Designing a two-helix minibinder against a Sphingomonas ATP-binding protein

The starting design is a 68-residue minibinder that lays two helices against a largely helical face of its target, an ATP-binding protein from Sphingomonas. The target sequence may represent only one domain.

Target: MNKRESNSGPVNCRLKGRNAVLQAVGAARAFGEAQSLTHDNCARLCIVIEELVANLYEHGGLTDEDRVELSMARAPEGTRVTIVDPGHPFDPRSAIPRGERPEGGGGAGLDIVRSWARICDYSATPEGNRLELLLPDRCP

Starting binder: MTEDQEIYLGLIDIRIEQVEGLFEIRAKVPDDKGEPEILDLAARRLMKKIEREVELFMESVEEDEDDD

Folding the sequences together gives this model.
């Protein structure tokens, strides 16, 4: 049995500066292609990752010198995403009580994240934050 | 092309693919929750981001025409 190693394991990326969002979404797109995700699952992954990374730069106090680590791996029910950042603490589960309205403007990106992904863990230390999510595959 | 222009174009390219994916999500999302509203929100956010990147790109081109 000789399988191509096209389904390589986890992807780890270091994001920095003005290119961070582009790098993050590009890495998510490449991951989805390598893992043969459907177009809809790949789009969900890309959109969720973009909203999370953009939120770090908008609300986490990150500068162009700070680095964010993005990891993606397949799991039995979908894609596991881990983000490590040196920014201000911001638990996306506790920050969403703003009326629960999916309106344009602030906070709307996290509504999308919560609708499509399950937040598995969040921890904050003086050195930074670690967020783990699971983005379930859509089943027929 | 400048580094800023490359960033703007790269983002525009990727966001267009995200819009295409949104239409596929729309076809598969059950309509018994607020999912249609979430998709509308996501689509509006993406279109606005594309418009902004286009404007920034066009401004970067026009900088050669202006004198301070």

The binder's first helix runs from the target's Arg18 past Leu22 and Arg29 to Ile47, His39 and Asp40. Its second helix covers the target's Ile112 and Trp116 and offers positive charges to Glu50 and Glu51. Every structure and binding outcome here is computed, and none is measured. Each round makes substitutions in the best binder so far, called the reference, and is compared with it.

What happens with L22V+R45S? The binder's Leu22 rests on the target's Ile47, while its Arg45 forms a salt bridge with the target's Glu51 and lies against Ala108 and Gly109. The pair is predicted to diminish binding sharply, leaving no reliable pose. Both side chains become shorter and one loses its charge, but this round cannot divide the blame.

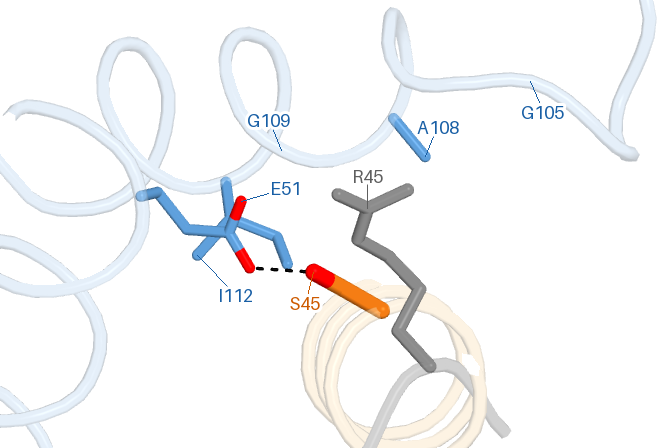
R45S near the target's Glu51, Ala108 and Gly109, with the old side chain gray, the new one orange and target residues blue. Each close-up shows one of several predicted models, with close polar atoms joined by dashes; some don't hold up in repeat predictions, and the text doesn't count them.

How does L22V fare alone, with only the residue against the target's Ile47 changed? It too is predicted to diminish binding greatly, and no dependable placement emerges. Valine is still hydrophobic, but it is shorter and less suited to helices, so this spot probably needs leucine's reach or helical preference.

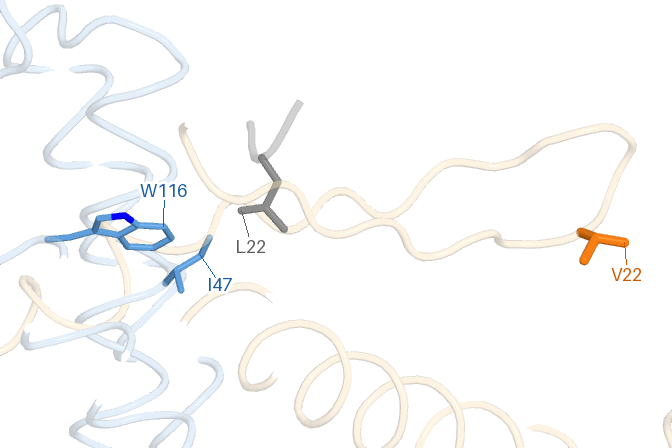
L22V overlaid on the reference pose, beside the target's Ile47 and Trp116.

What about E24S? The binder's Glu24 leans on the target's His39 and hydrogen bonds to it. A large drop in binding is predicted, with no trustworthy pose. Serine can hydrogen bond, but it may be too short to span this gap.

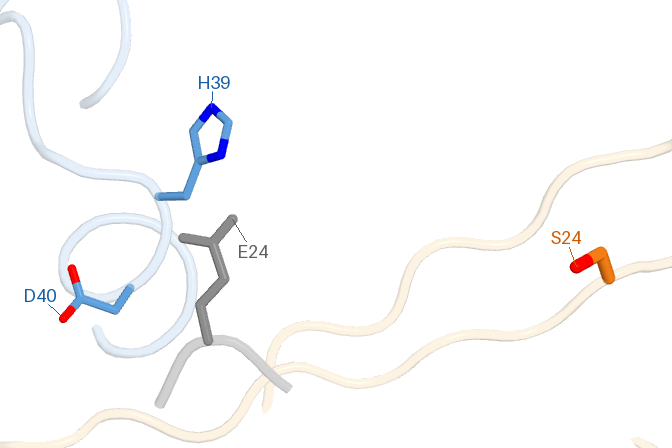
E24S overlaid on the reference pose, beside the target's His39 and Asp40.

Where does I7P+E37Y lead? The binder's Ile7 touches the target's Asn19, and its Glu37 has no consistent partner. These substitutions are predicted to diminish binding severely, and the complex cannot be modelled with confidence. Proline is the natural suspect because it interrupts a helix's backbone hydrogen bonds, though the tyrosine is not tested separately.

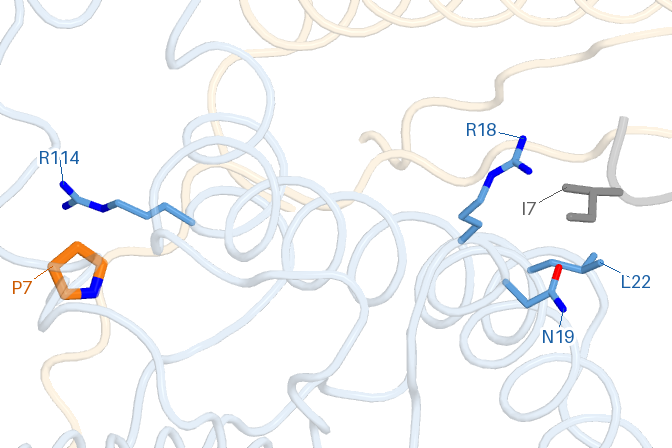
I7P overlaid on the reference pose, near the target's Arg18, Asn19 and Leu22.

What should we expect of K28N+E35A? The binder's Lys28 pairs with the target's Asp40, and its Glu35 hydrogen bonds to the target's Ser115. Predicted binding stays about the same, so the reference stands. Asn28 now meets the target's Pro140, while Ala35 makes no lasting contact. The original polar links may contribute little, perhaps because water competes for them.

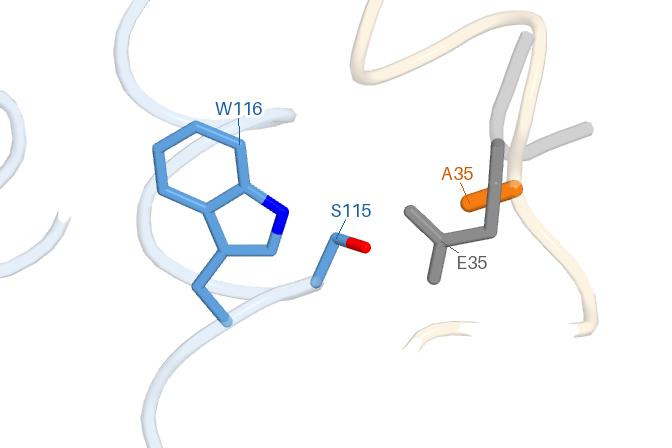
E35A beside the target's Ser115 and Trp116.

And R15D, which changes the binder arginine that bridges to the target's Glu50? It is predicted to diminish binding drastically, with no credible pose remaining. Aspartate puts a negative charge near that glutamate, so repulsion is a likely cause. Whether a positive charge is needed is a separate question.

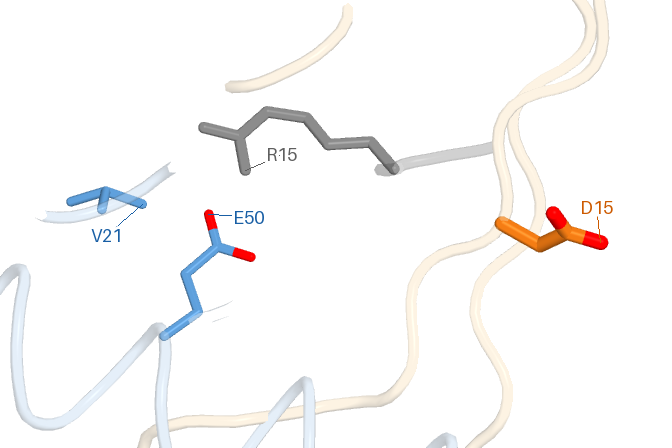
R15D overlaid on the reference pose, near the target's Val21 and Glu50.

What does G21S do? The binder's Gly21 only grazes the target's His39, Asp40 and Ala43. This substitution is predicted to boost binding, and the variant becomes the reference. Ser21 nestles against the target's His39 and hydrogen bonds to it, although the binder's Glu35 loses its bond to the target's Ser115. A small polar side chain seems to fill space that glycine left empty, and it may also steady the helix.

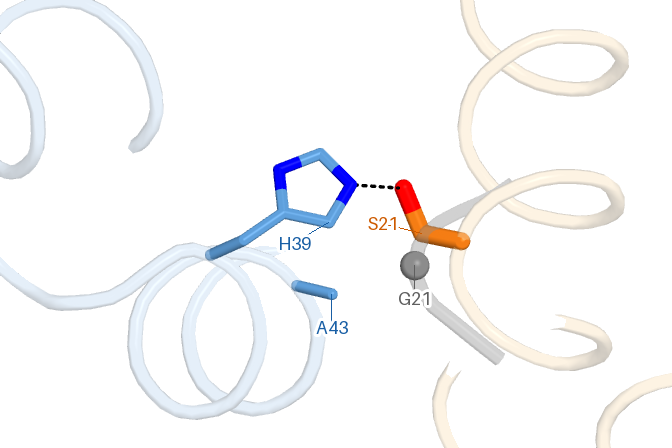
G21S beside the target's His39 and Ala43.

How about Q18G? In the new reference, the binder's Gln18 lies on the target's Ile47 and hydrogen bonds to Glu50. The change is predicted to diminish binding steeply, and no convincing pose is found. Removing the side chain probably leaves a hollow in the interface and makes the helix more flexible.

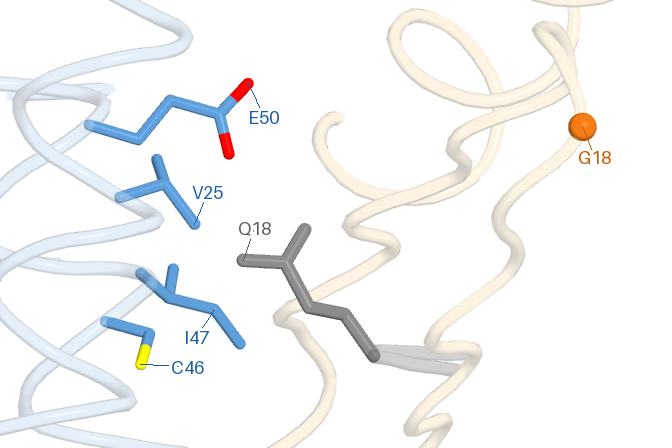
Q18G overlaid on the reference pose, near the target's Cys46, Ile47 and Glu50.

What comes of I14E+R15L? The binder's Ile14 sits on the target's Leu22 and Val25, and its Arg15 still bridges to the target's Glu50. Together they are predicted to boost binding, and both are carried forward. Glu14 keeps the Val25 contact and forms a salt bridge with the target's Arg29, while Leu15 rests against the target's Glu50, as the binder's Lys49 now does too. The binder's Glu17 gives up its bridge to that arginine, and its Gln18 loses its hydrogen bond. Neither substitution can claim the gain alone, but position 15 evidently can do without a positive charge, which supports repulsion as the trouble with aspartate.

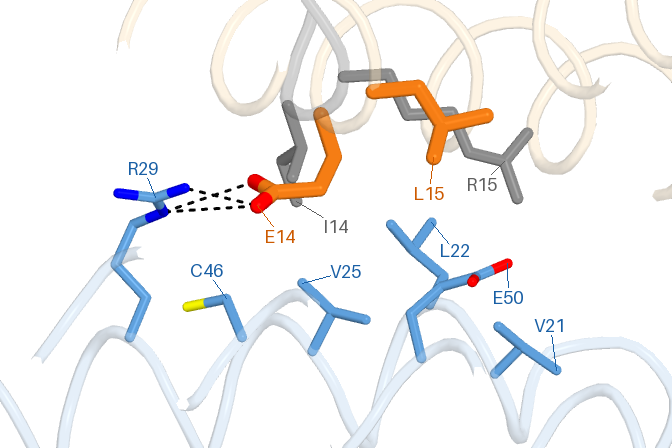
I14E+R15L near the target's Leu22, Val25, Arg29 and Glu50.

What follows from L39S+L41Y? These binder leucines touch the target's Trp116 and Ile112, respectively. The combination is predicted to diminish binding. Ser39 holds no regular contact, Tyr41 turns to the target's Arg98, and the binder's Ile38 and Ser21 lose the target's Trp116 and His39, respectively. Weaker hydrophobic packing may shift the whole binder.

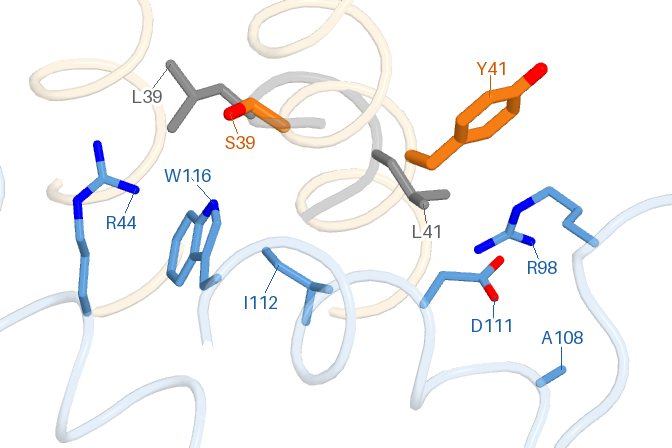
L39S+L41Y near the target's Arg98, Ile112 and Trp116.

How does E24S+E35W turn out? The binder's Glu24 bonds to the target's His39, and its Glu35 now forms salt bridges with the target's Arg44 and Arg138. The pair is predicted to diminish binding heavily. Trp35 lies against the target's Trp116, which the binder's Ile38 loses. Ser24 merely brushes the target's Asp40, and the binder's Ser21 also parts from the target's His39. E24S was damaging alone in an earlier reference, so the tryptophan need not be at fault.

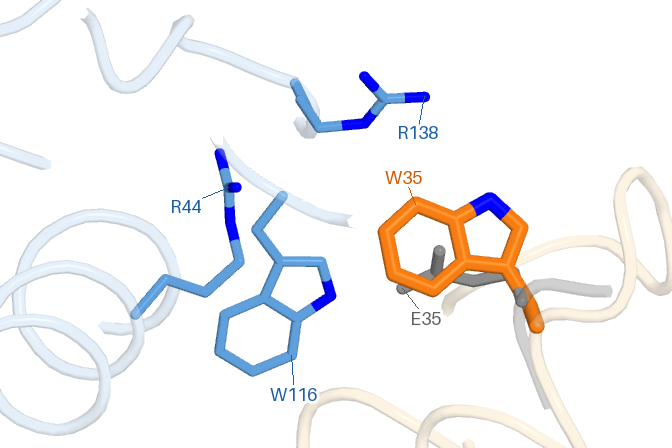
E35W near the target's Arg44, Trp116 and Arg138.

What of D4W+E24K? The binder's Asp4 bridges to the target's Arg18, and its Glu24 bonds to the target's His39. Here the substitutions are predicted to diminish binding. Trp4 and Lys24 still touch those respective partners, but the salt bridge and hydrogen bond are gone. Simple contact seems a poor replacement for polar pairing at one or both sites.

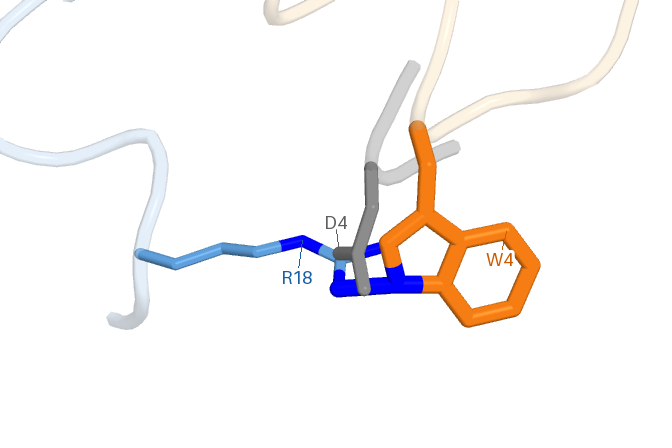
D4W beside the target's Arg18.

Where does E24Q+I38P leave us? Besides the binder's Glu24, bonded to the target's His39, this changes its Ile38, which lies on the target's Ser115 and Trp116. The variant is predicted to diminish binding. Gln24 scarcely reaches the histidine, Pro38 only skims the target's Ile112 and Ser115, and the binder's Ser21 and Leu41 lose their partners. Proline may distort the second helix, and glutamine may be a weaker partner for histidine, but the effects cannot be separated.

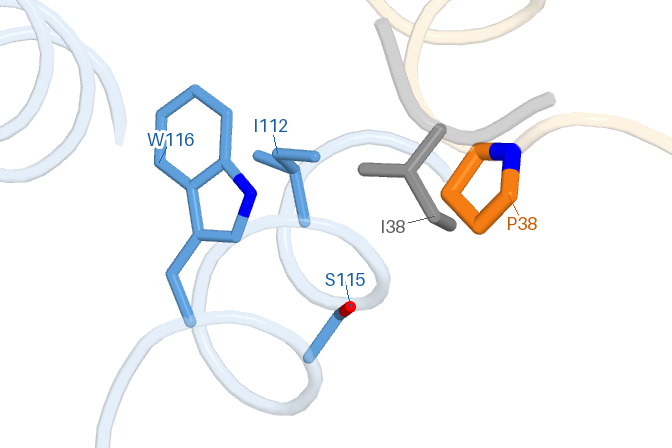
I38P near the target's Ile112, Ser115 and Trp116.

What does L39V do to a binder residue resting on the target's Trp116? Predicted binding is essentially unchanged, and the reference stays. Val39 hardly touches the tryptophan, and the binder's Asp4 loses its bridge to the target's Arg18. Close packing at position 39 therefore looks dispensable, in contrast to position 22.

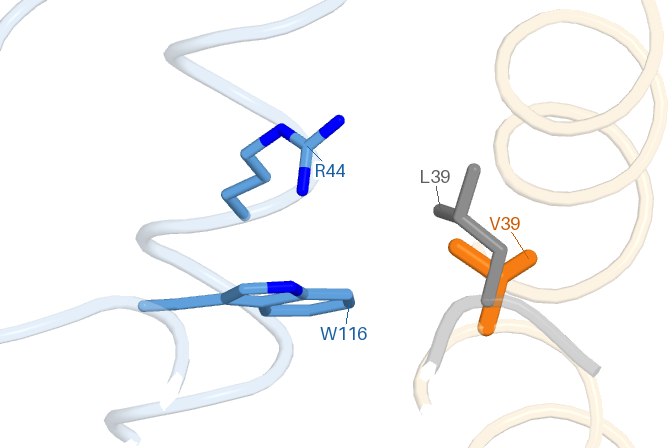
L39V near the target's Arg44 and Trp116.

And Q5E+Q18L? The binder's Gln5 has no stable partner, while its Gln18 now lies on the target's Cys46 and Ile47 without a hydrogen bond. This pair is predicted to boost binding and gives the new reference. Glu5 remains out of steady contact, Leu18 covers the same target residues, and the binder's Glu17 regains its bridge to the target's Arg29. Leucine plausibly suits this nonpolar patch better than an amide does, which also fits the loss with glycine, although a contribution from Glu5 cannot be excluded.

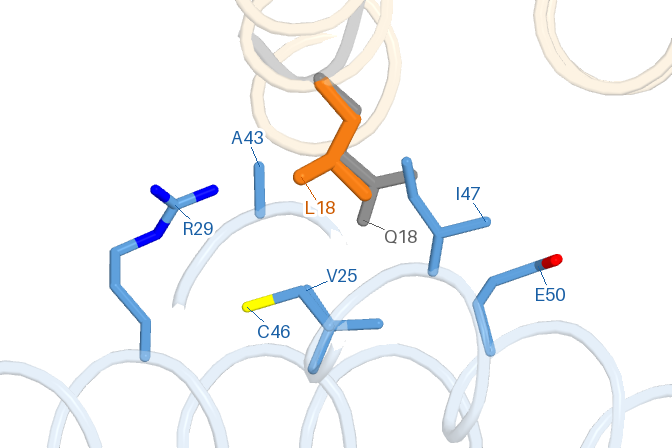
Q18L near the target's Ala43, Cys46, Ile47 and Glu50.

What is the effect of D4E+L41F? The binder's Asp4 pairs with the target's Arg18, and its Leu41 sits on the target's Ile112. The two substitutions are predicted to diminish binding by a wide margin. Glu4 finds no steady partner, Phe41 moves to the target's Ala108, and the binder's Ser21 and Ile38 again lose the target's His39 and Trp116. The resemblance to the Tyr41 round suggests that an aromatic ring fits poorly here, though neither ring is tested alone.

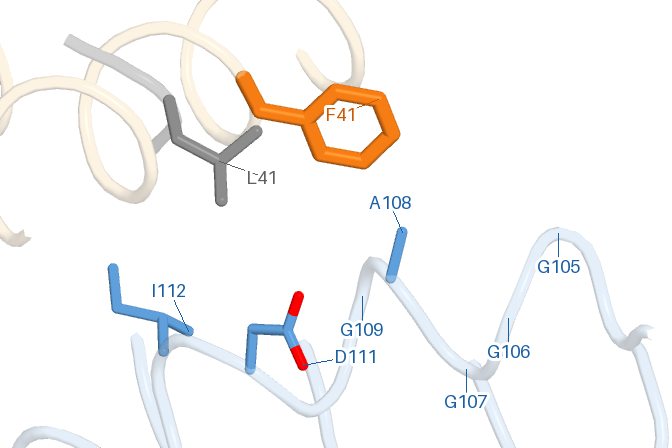
L41F near the target's Ala108, Gly109 and Ile112.

How does I7E+K49R compare? The binder's Ile7 touches the target's Arg18 and Asn19, and its Lys49 bridges to the target's Glu50 and Glu51. These changes are predicted to diminish binding. Glu7 falls out of regular contact, Arg49 keeps only Glu50, and packing rearranges around the target's Val21, Leu22 and Val25. Either the lost hydrophobic contact or the lost salt bridge could be responsible.

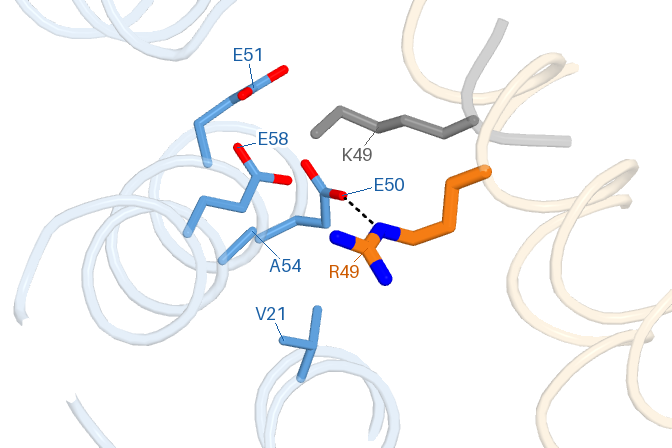
K49R near the target's Glu50, Glu51 and Ala54.

What about E53T, at a binder position with no persistent target contact? It is predicted to leave binding much as it was, and is not kept. Thr53 also finds no partner, which fits a position outside the interface. The binder's Leu11 loses touch with the target's Val21, for no evident reason.

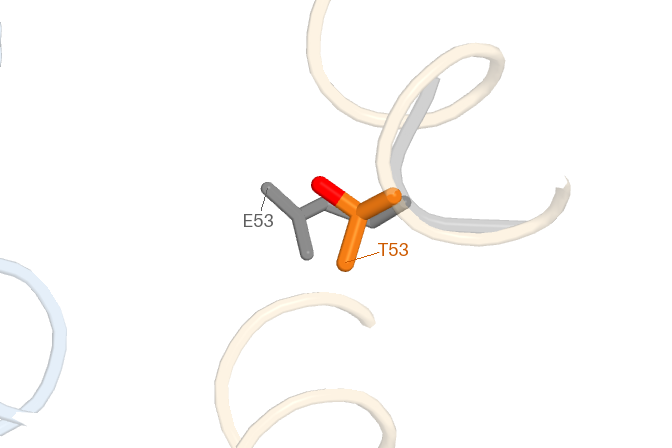
E53T, with no target residue near enough to be drawn.

The best design overall thus carries Q5E+I14E+R15L+Q18L+G21S, all in the first helix. It is predicted to bind far better than the starting design, with a confidently modelled interface.

Final binder: MTEDEEIYLGLIDELIELVESLFEIRAKVPDDKGEPEILDLAARRLMKKIEREVELFMESVEEDEDDD

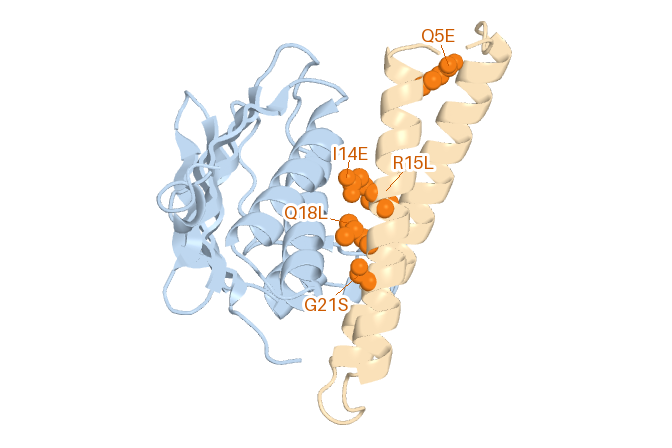
The final complex, with the target pale blue, the binder pale orange and side chains that differ from the start as orange spheres.

So what does this target want? The predictions favor leucines at binder positions 18 and 22 over the target's Cys46 and Ile47, and a small serine at 21 with a glutamate at 24 to engage the target's His39. The evidence is most direct at 21, 22 and 24, and for needing a side chain at 18. They also favor, as a pair, glutamate at 14 toward the target's Arg29 and neutral leucine at 15 beside its Glu50.

Less certainly, they favor keeping the binder's aliphatic Ile7 near the target's Asn19, its Ile38 and Leu41 on the target's Ile112 and Trp116 patch, and its positive Arg45 and Lys49 facing the target's Glu50 and Glu51. Binder positions 28, 35, 39 and 53 appear more forgiving. The predictions argue against an acid at 15, glycine at 18 and shorter side chains at 22 or 24, and, from paired substitutions only, against aromatic rings at 41 and proline within either helix.